User: The target is the bifunctional enzyme CysN/CysC from Paraburkholderia ultramafica, possibly a single domain of it.

Target sequence: MLREAAPEPAKKLEADLCWFDDTPLSTQRKYLLRQTTNTVIARIGAIKQVLDVHTLSHATDRHDLTMNDIGRVSLTLQKPIVADAYDSHPGTGAFVLIDEATHHTVAAGMIREFSA

Starting nanobody, numbered sequentially: DVQLVESGGGSVQAGGSLRLSCAASGKTSDILAMGWFRQAPGKEREGVAAGNRFNGGTYYADSVKGRFTVSLDNAENTVYLQMNSLKPEDTALYYCAAFEFGSSRDSGPSGTAYWGQGTQVTVSS

Advisor: All structures and binding effects here are predicted rather than measured, and may be mistaken.

User: Do N55I, F101A, P109Y and G111P together make the nanobody a weaker binder?

Advisor: Yes, far weaker by prediction, with no reliable pose. Binder Asn55 touches target Phe20, while Phe101 in CDR3 covers a broad target patch including Val50, Leu51, Ile70 and Arg72. Losing that ring is a plausible cause, but this round cannot separate the four changes.

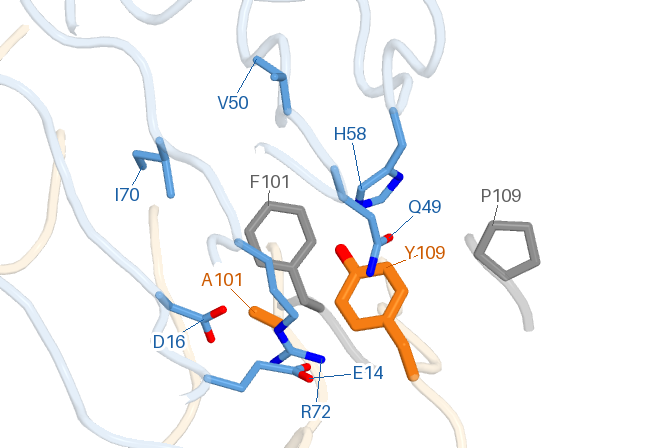
F101A and P109Y, laid onto the earlier pose, near target Gln49, Ile70 and Arg72, with old side chains gray, new ones orange and target residues blue. The close-ups each come from a single predicted structure, whose polar contacts are dashed; the text follows the consensus of the predictions, so the two can differ.

User: How would binding shift if the starting design took on S29Y?

Advisor: It would probably strengthen. Ser29 in CDR1 hydrogen-bonds to target Asp87; tyrosine instead rests against the target's Tyr86, Asp87 and Pro90. The broader contact seems to outweigh the lost bond, and this becomes the baseline.

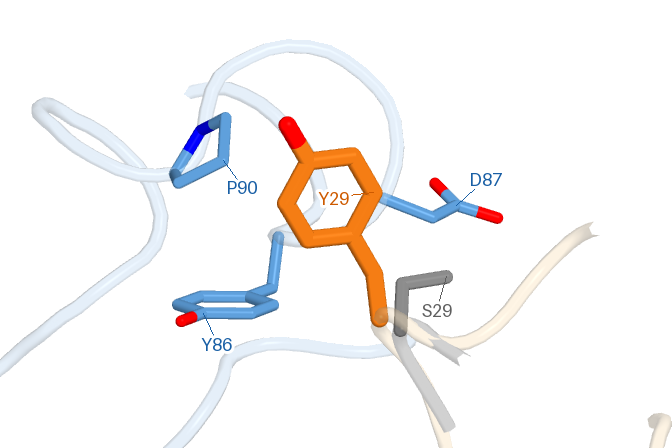
S29Y beside target Tyr86, Asp87 and Pro90.

User: Give me a call on P109I: keep, cut, or indifferent?

Advisor: Indifferent; predicted binding is about flat. Pro109 in CDR3 has no lasting target contact, and isoleucine adds only a backbone hydrogen bond to target Gln49. The baseline keeps proline.

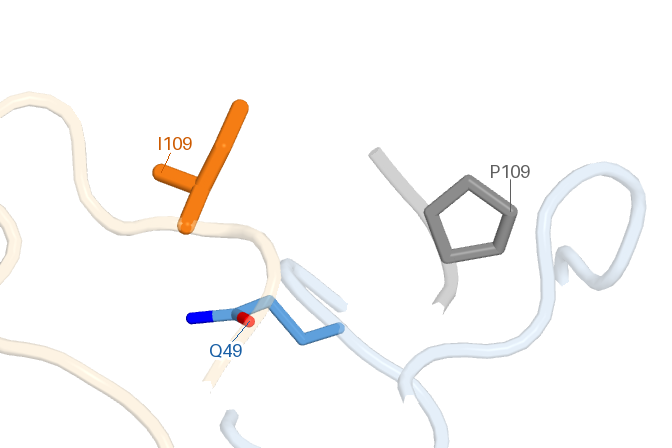
P109I near target Gln49, with the old binder laid onto the new pose.

User: Does F101L weaken binding?

Advisor: Yes, the prediction is weaker, so Phe101 stays. Leucine retains much of the target patch and gains a backbone hydrogen bond to Arg72, but loses Asp16 and Val50. Binder Tyr59 also loses its bond to target Asn68. A flat ring probably fills this site better than a smaller, branched chain.

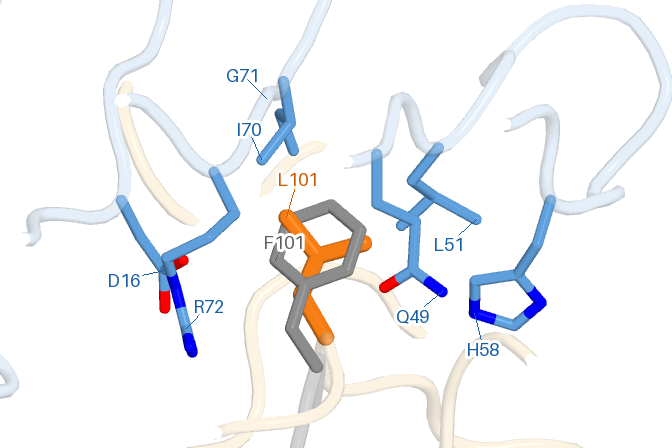
F101L among target Asp16, Leu51, Ile70 and Arg72.

User: What would L32R do to binding?

Advisor: It would likely weaken it greatly, and no credible pose emerges. Leu32 in CDR1 lies against target Asp16 and Ile70. Arginine might seem to suit the aspartate, but a long, charged chain probably fits poorly beside the isoleucine. Leucine stays.

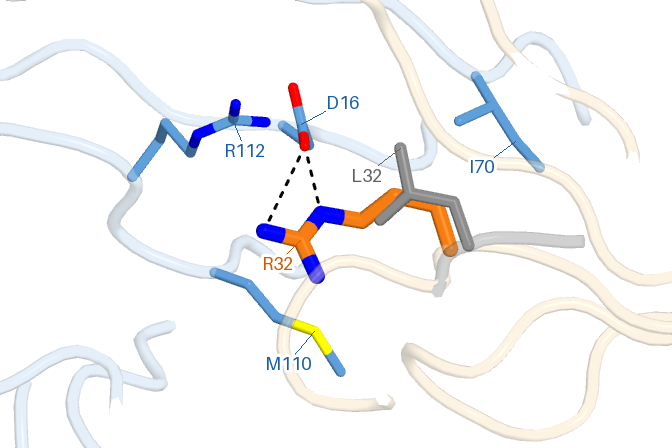
L32R near target Asp16 and Ile70.

User: Keep, cut, or indifferent on D30N, L32H, Y59N and F101S together?

Advisor: Cut; predicted binding is far worse, without a dependable pose. Binder Asp30 gives up the charge behind its salt bridge to target Arg112, while Leu32, Tyr59 and Phe101 trade their packing side chains for more polar ones. Any of these could contribute.

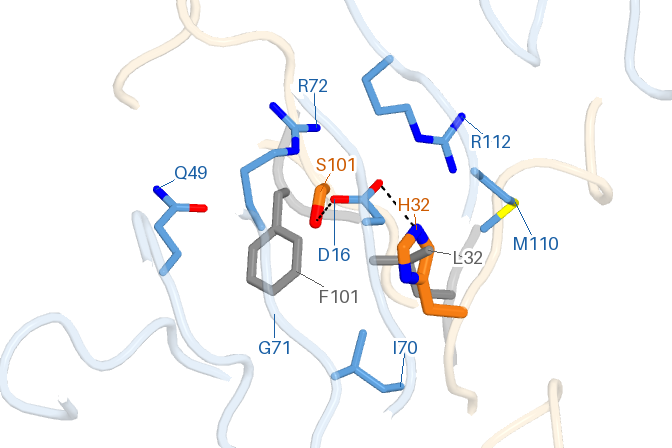
F101S and L32H near target Asp16, Ile70 and Arg72.

User: Do F101V, G102K, S104T and G108P make it a weaker binder?

Advisor: Yes, much weaker in the model, so they are dropped. In CDR3, Val101 reaches only target Arg72 out of the whole phenylalanine patch. Lys102 merely grazes that arginine, losing glycine's backbone hydrogen bond and bringing a like charge nearby. Binder positions 104 and 108 have little or no contact either way. The losses at 101 and 102 are the likeliest causes.

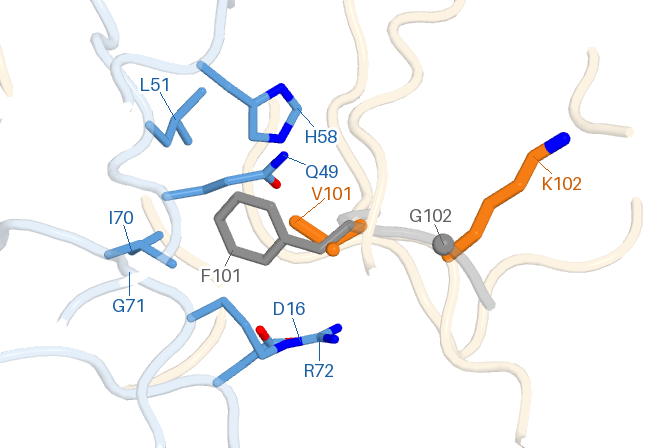
F101V and G102K near target Leu51, Ile70 and Arg72.

User: How would binding shift with F54L, F101L, S103P and T112Y?

Advisor: It would likely fall steeply; the pose becomes uncertain and the baseline stands. Phe54 in CDR2 covers target residues Asp16 to Cys18, Ile70, and Ala108 to Met110, whereas binder Ser103 and Thr112 offer little contact. F101L is already unfavorable alone, and shrinking a second ring may compound it.

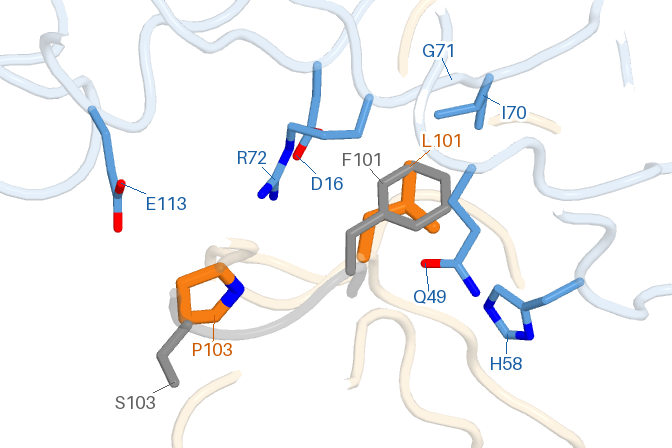
F101L and S103P near target Ile70, Arg72 and Glu113.

User: What is your call on L32F, Y59F, S103N and G108R?

Advisor: Cut; computed binding worsens greatly, and no pose is trustworthy. Tyr59 in CDR2 touches target Val53 and hydrogen-bonds to the Asn68 backbone, and phenylalanine lacks its hydroxyl. A ring at binder position 32 may also crowd target Ile70. Neither explanation is tested separately.

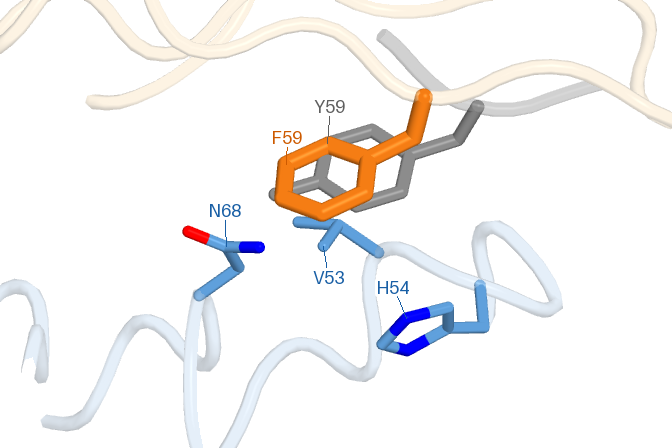
Y59F near target Val53, His54 and Asn68.

User: Do Y59H, F101M, P109I and S110G weaken the binder?

Advisor: Yes, the model ranks it far weaker and cannot place it reliably. P109I is neutral alone, so suspicion falls on replacing binder Tyr59 and Phe101, or Ser110, which touches target His58. The baseline holds.

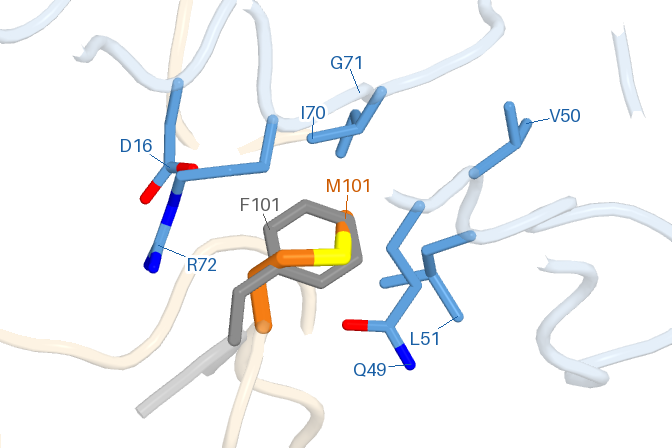
F101M among target Val50, Leu51, Ile70 and Arg72.

User: How would binding respond to Y29F, L32Y, F54L and Y59W?

Advisor: It would probably weaken sharply, with no convincing pose, so none is kept. All four binder positions touch the target. The replacements remain aromatic or hydrophobic, which suggests that size and shape matter too, though the culprit is unknown.

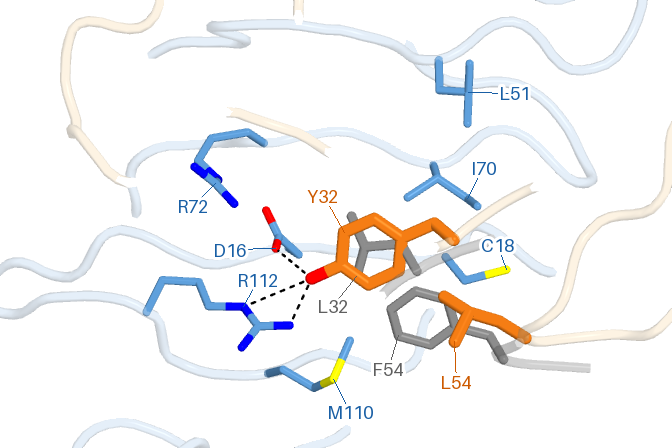
F54L and L32Y near target Asp16, Cys18, Ile70 and Met110.

User: Give me a call on Y59L alone.

Advisor: Cut; predicted binding worsens. Leucine keeps contact with target Val53 and adds His54, but loses tyrosine's packing and hydrogen bond at target Asn68. Hydrophobic contact apparently replaces only part of what tyrosine offers.

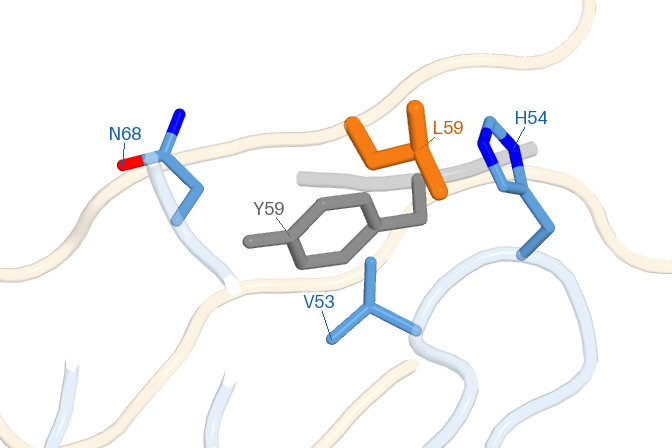
Y59L beside target Val53, His54 and Asn68.

User: Do A33V, S104E, D106Y and S110Q make it bind more weakly?

Advisor: Yes, far more weakly by prediction, with no settled pose, so they are discarded. Binder Ala33 just brushes target Leu51, Ser104 brushes Glu113, Asp106 has no stable contact, and Ser110 touches His58. Crowding or repulsion between glutamates is conceivable, but these sparse contacts don't explain so large a loss.

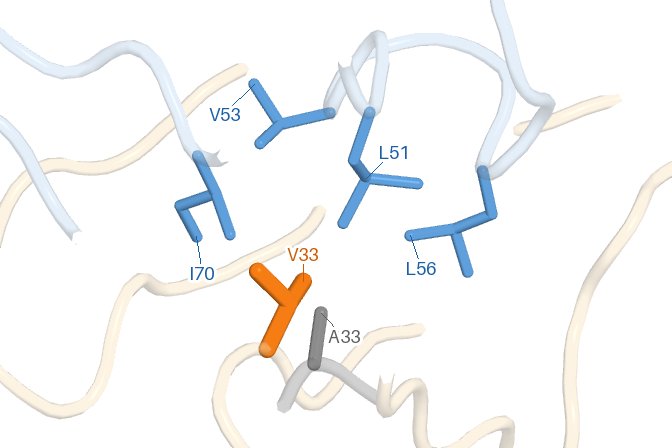
A33V near target Leu51, Val53, Leu56 and Ile70.

User: How would binding shift if the baseline took on G57Q?

Advisor: It would probably strengthen. Gly57 in CDR2 makes no persistent contact, while glutamine reaches target Asn68 and lies against it. A polar side chain plausibly suits that polar neighbor. This is the new baseline.

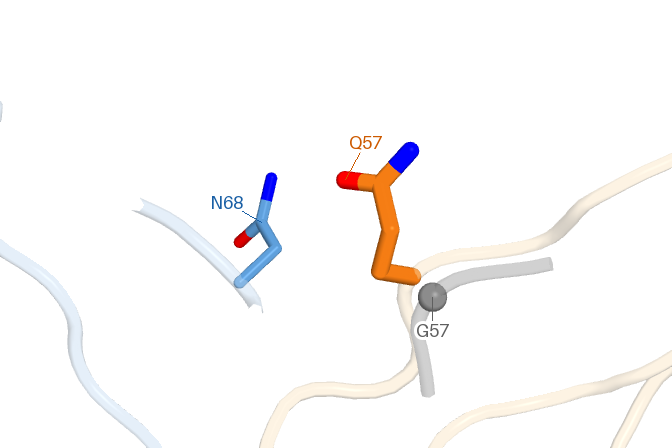
G57Q beside target Asn68.

User: Keep, cut, or indifferent on Y59K?

Advisor: Cut; predicted binding is far worse. In this baseline Tyr59 sits against target Val53, which lysine hardly reaches. A flexible, charged chain seems an even poorer substitute for the ring than leucine.

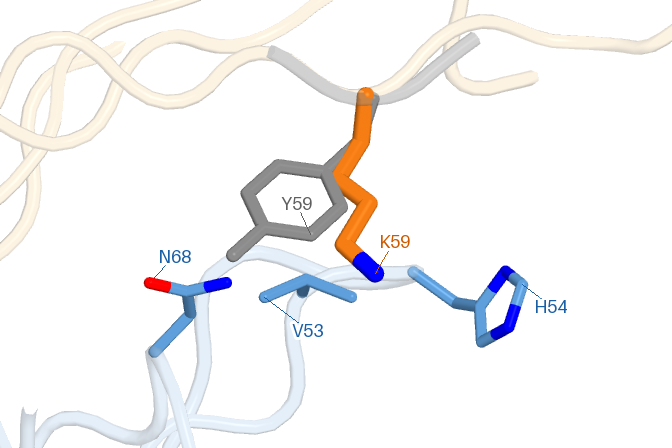
Y59K near target Val53, His54 and Asn68.

User: Do D30W, F99V, S104P and S110R make it a weaker binder?

Advisor: No, a stronger one by prediction, and all four enter the baseline. Trp30 exchanges aspartate's salt bridge with target Arg112 for packing along Met110, Ile111 and Arg112, while binder Glu100 now pairs with that arginine. Where Ser104 had no steady contact, proline meets target Glu14, Arg72, Arg112 and Glu113. Val99 keeps target Leu51 and Leu56 but loses Ser57, and binder position 110 has no stable contact before or after. The added packing may explain the gain, but no single change can take the credit.

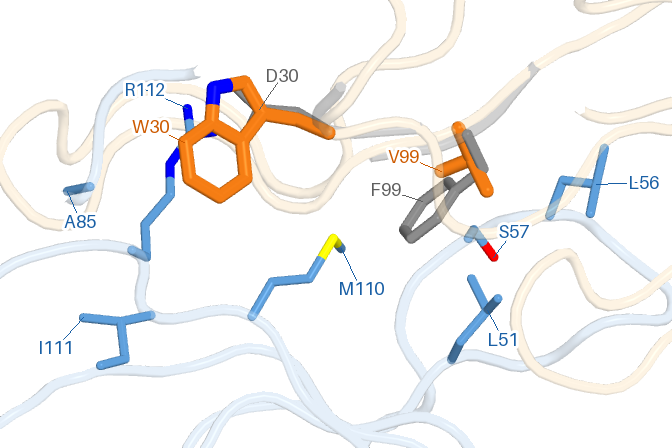
D30W and F99V near target Leu51, Leu56, Met110, Ile111 and Arg112.

User: How would P109D shift binding?

Advisor: It would probably not shift, so proline stays. Like isoleucine, aspartate adds a backbone hydrogen bond to target Gln49 where proline has no steady contact. Such different residues behaving alike suggests that this side chain matters little.

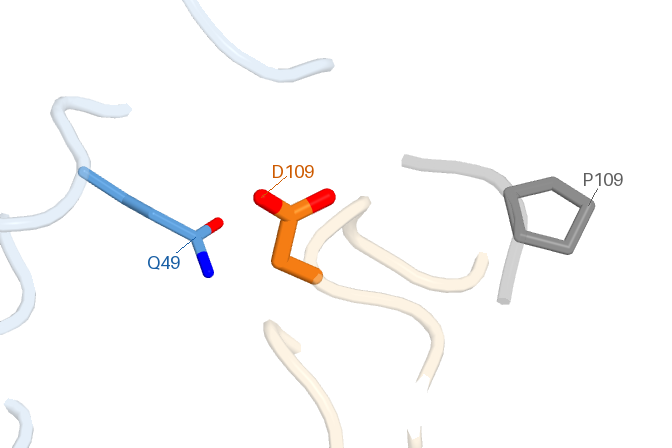
P109D near target Gln49, with the old binder laid onto the new pose.

User: Which design comes out best overall?

Advisor: The one carrying S29Y, D30W, G57Q, F99V, S104P and S110R. It is predicted to bind far better than the start, with a confidently modelled interface.

Its sequence: DVQLVESGGGSVQAGGSLRLSCAASGKTYWILAMGWFRQAPGKEREGVAAGNRFNGQTYYADSVKGRFTVSLDNAENTVYLQMNSLKPEDTALYYCAAVEFGSPRDSGPRGTAYWGQGTQVTVSS

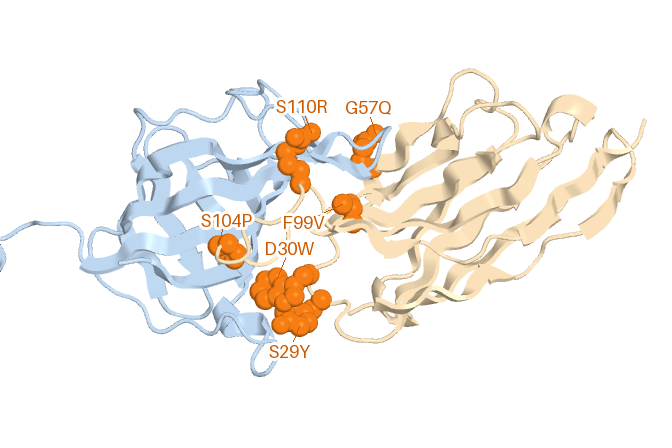
The whole final complex, target pale blue and binder pale orange, with side chains that differ from the start as orange spheres.

User: What does this target want from a binder?

Advisor: The predictions favor aromatic and hydrophobic packing across its strands. Binder Phe101 covers target Gln49 to Leu51, Gly71 and Arg72, with Gly102 bonding to Arg72 through its backbone. Binder Leu32 suits target Asp16 and Ile70, and Tyr59 spans target Val53 and Asn68. Binder Phe54 covers target Leu17, Cys18, Ile70, Ala108 and Met110, though it is never changed alone.

Gains come from extending that core. Tyrosine at binder position 29 and glutamine at 57 each help individually, although Tyr29's contacts are not evident in the final model. Trp30 and Pro104 belong to a favorable group, in a design where binder Glu100 and Arg105 form salt bridges with target Arg112 and Glu113.

The predictions argue against shrinking binder Phe101, replacing Tyr59, or putting a long, charged side chain at 32, and show little to gain at 109. Every round that alters several core residues at once fares far worse.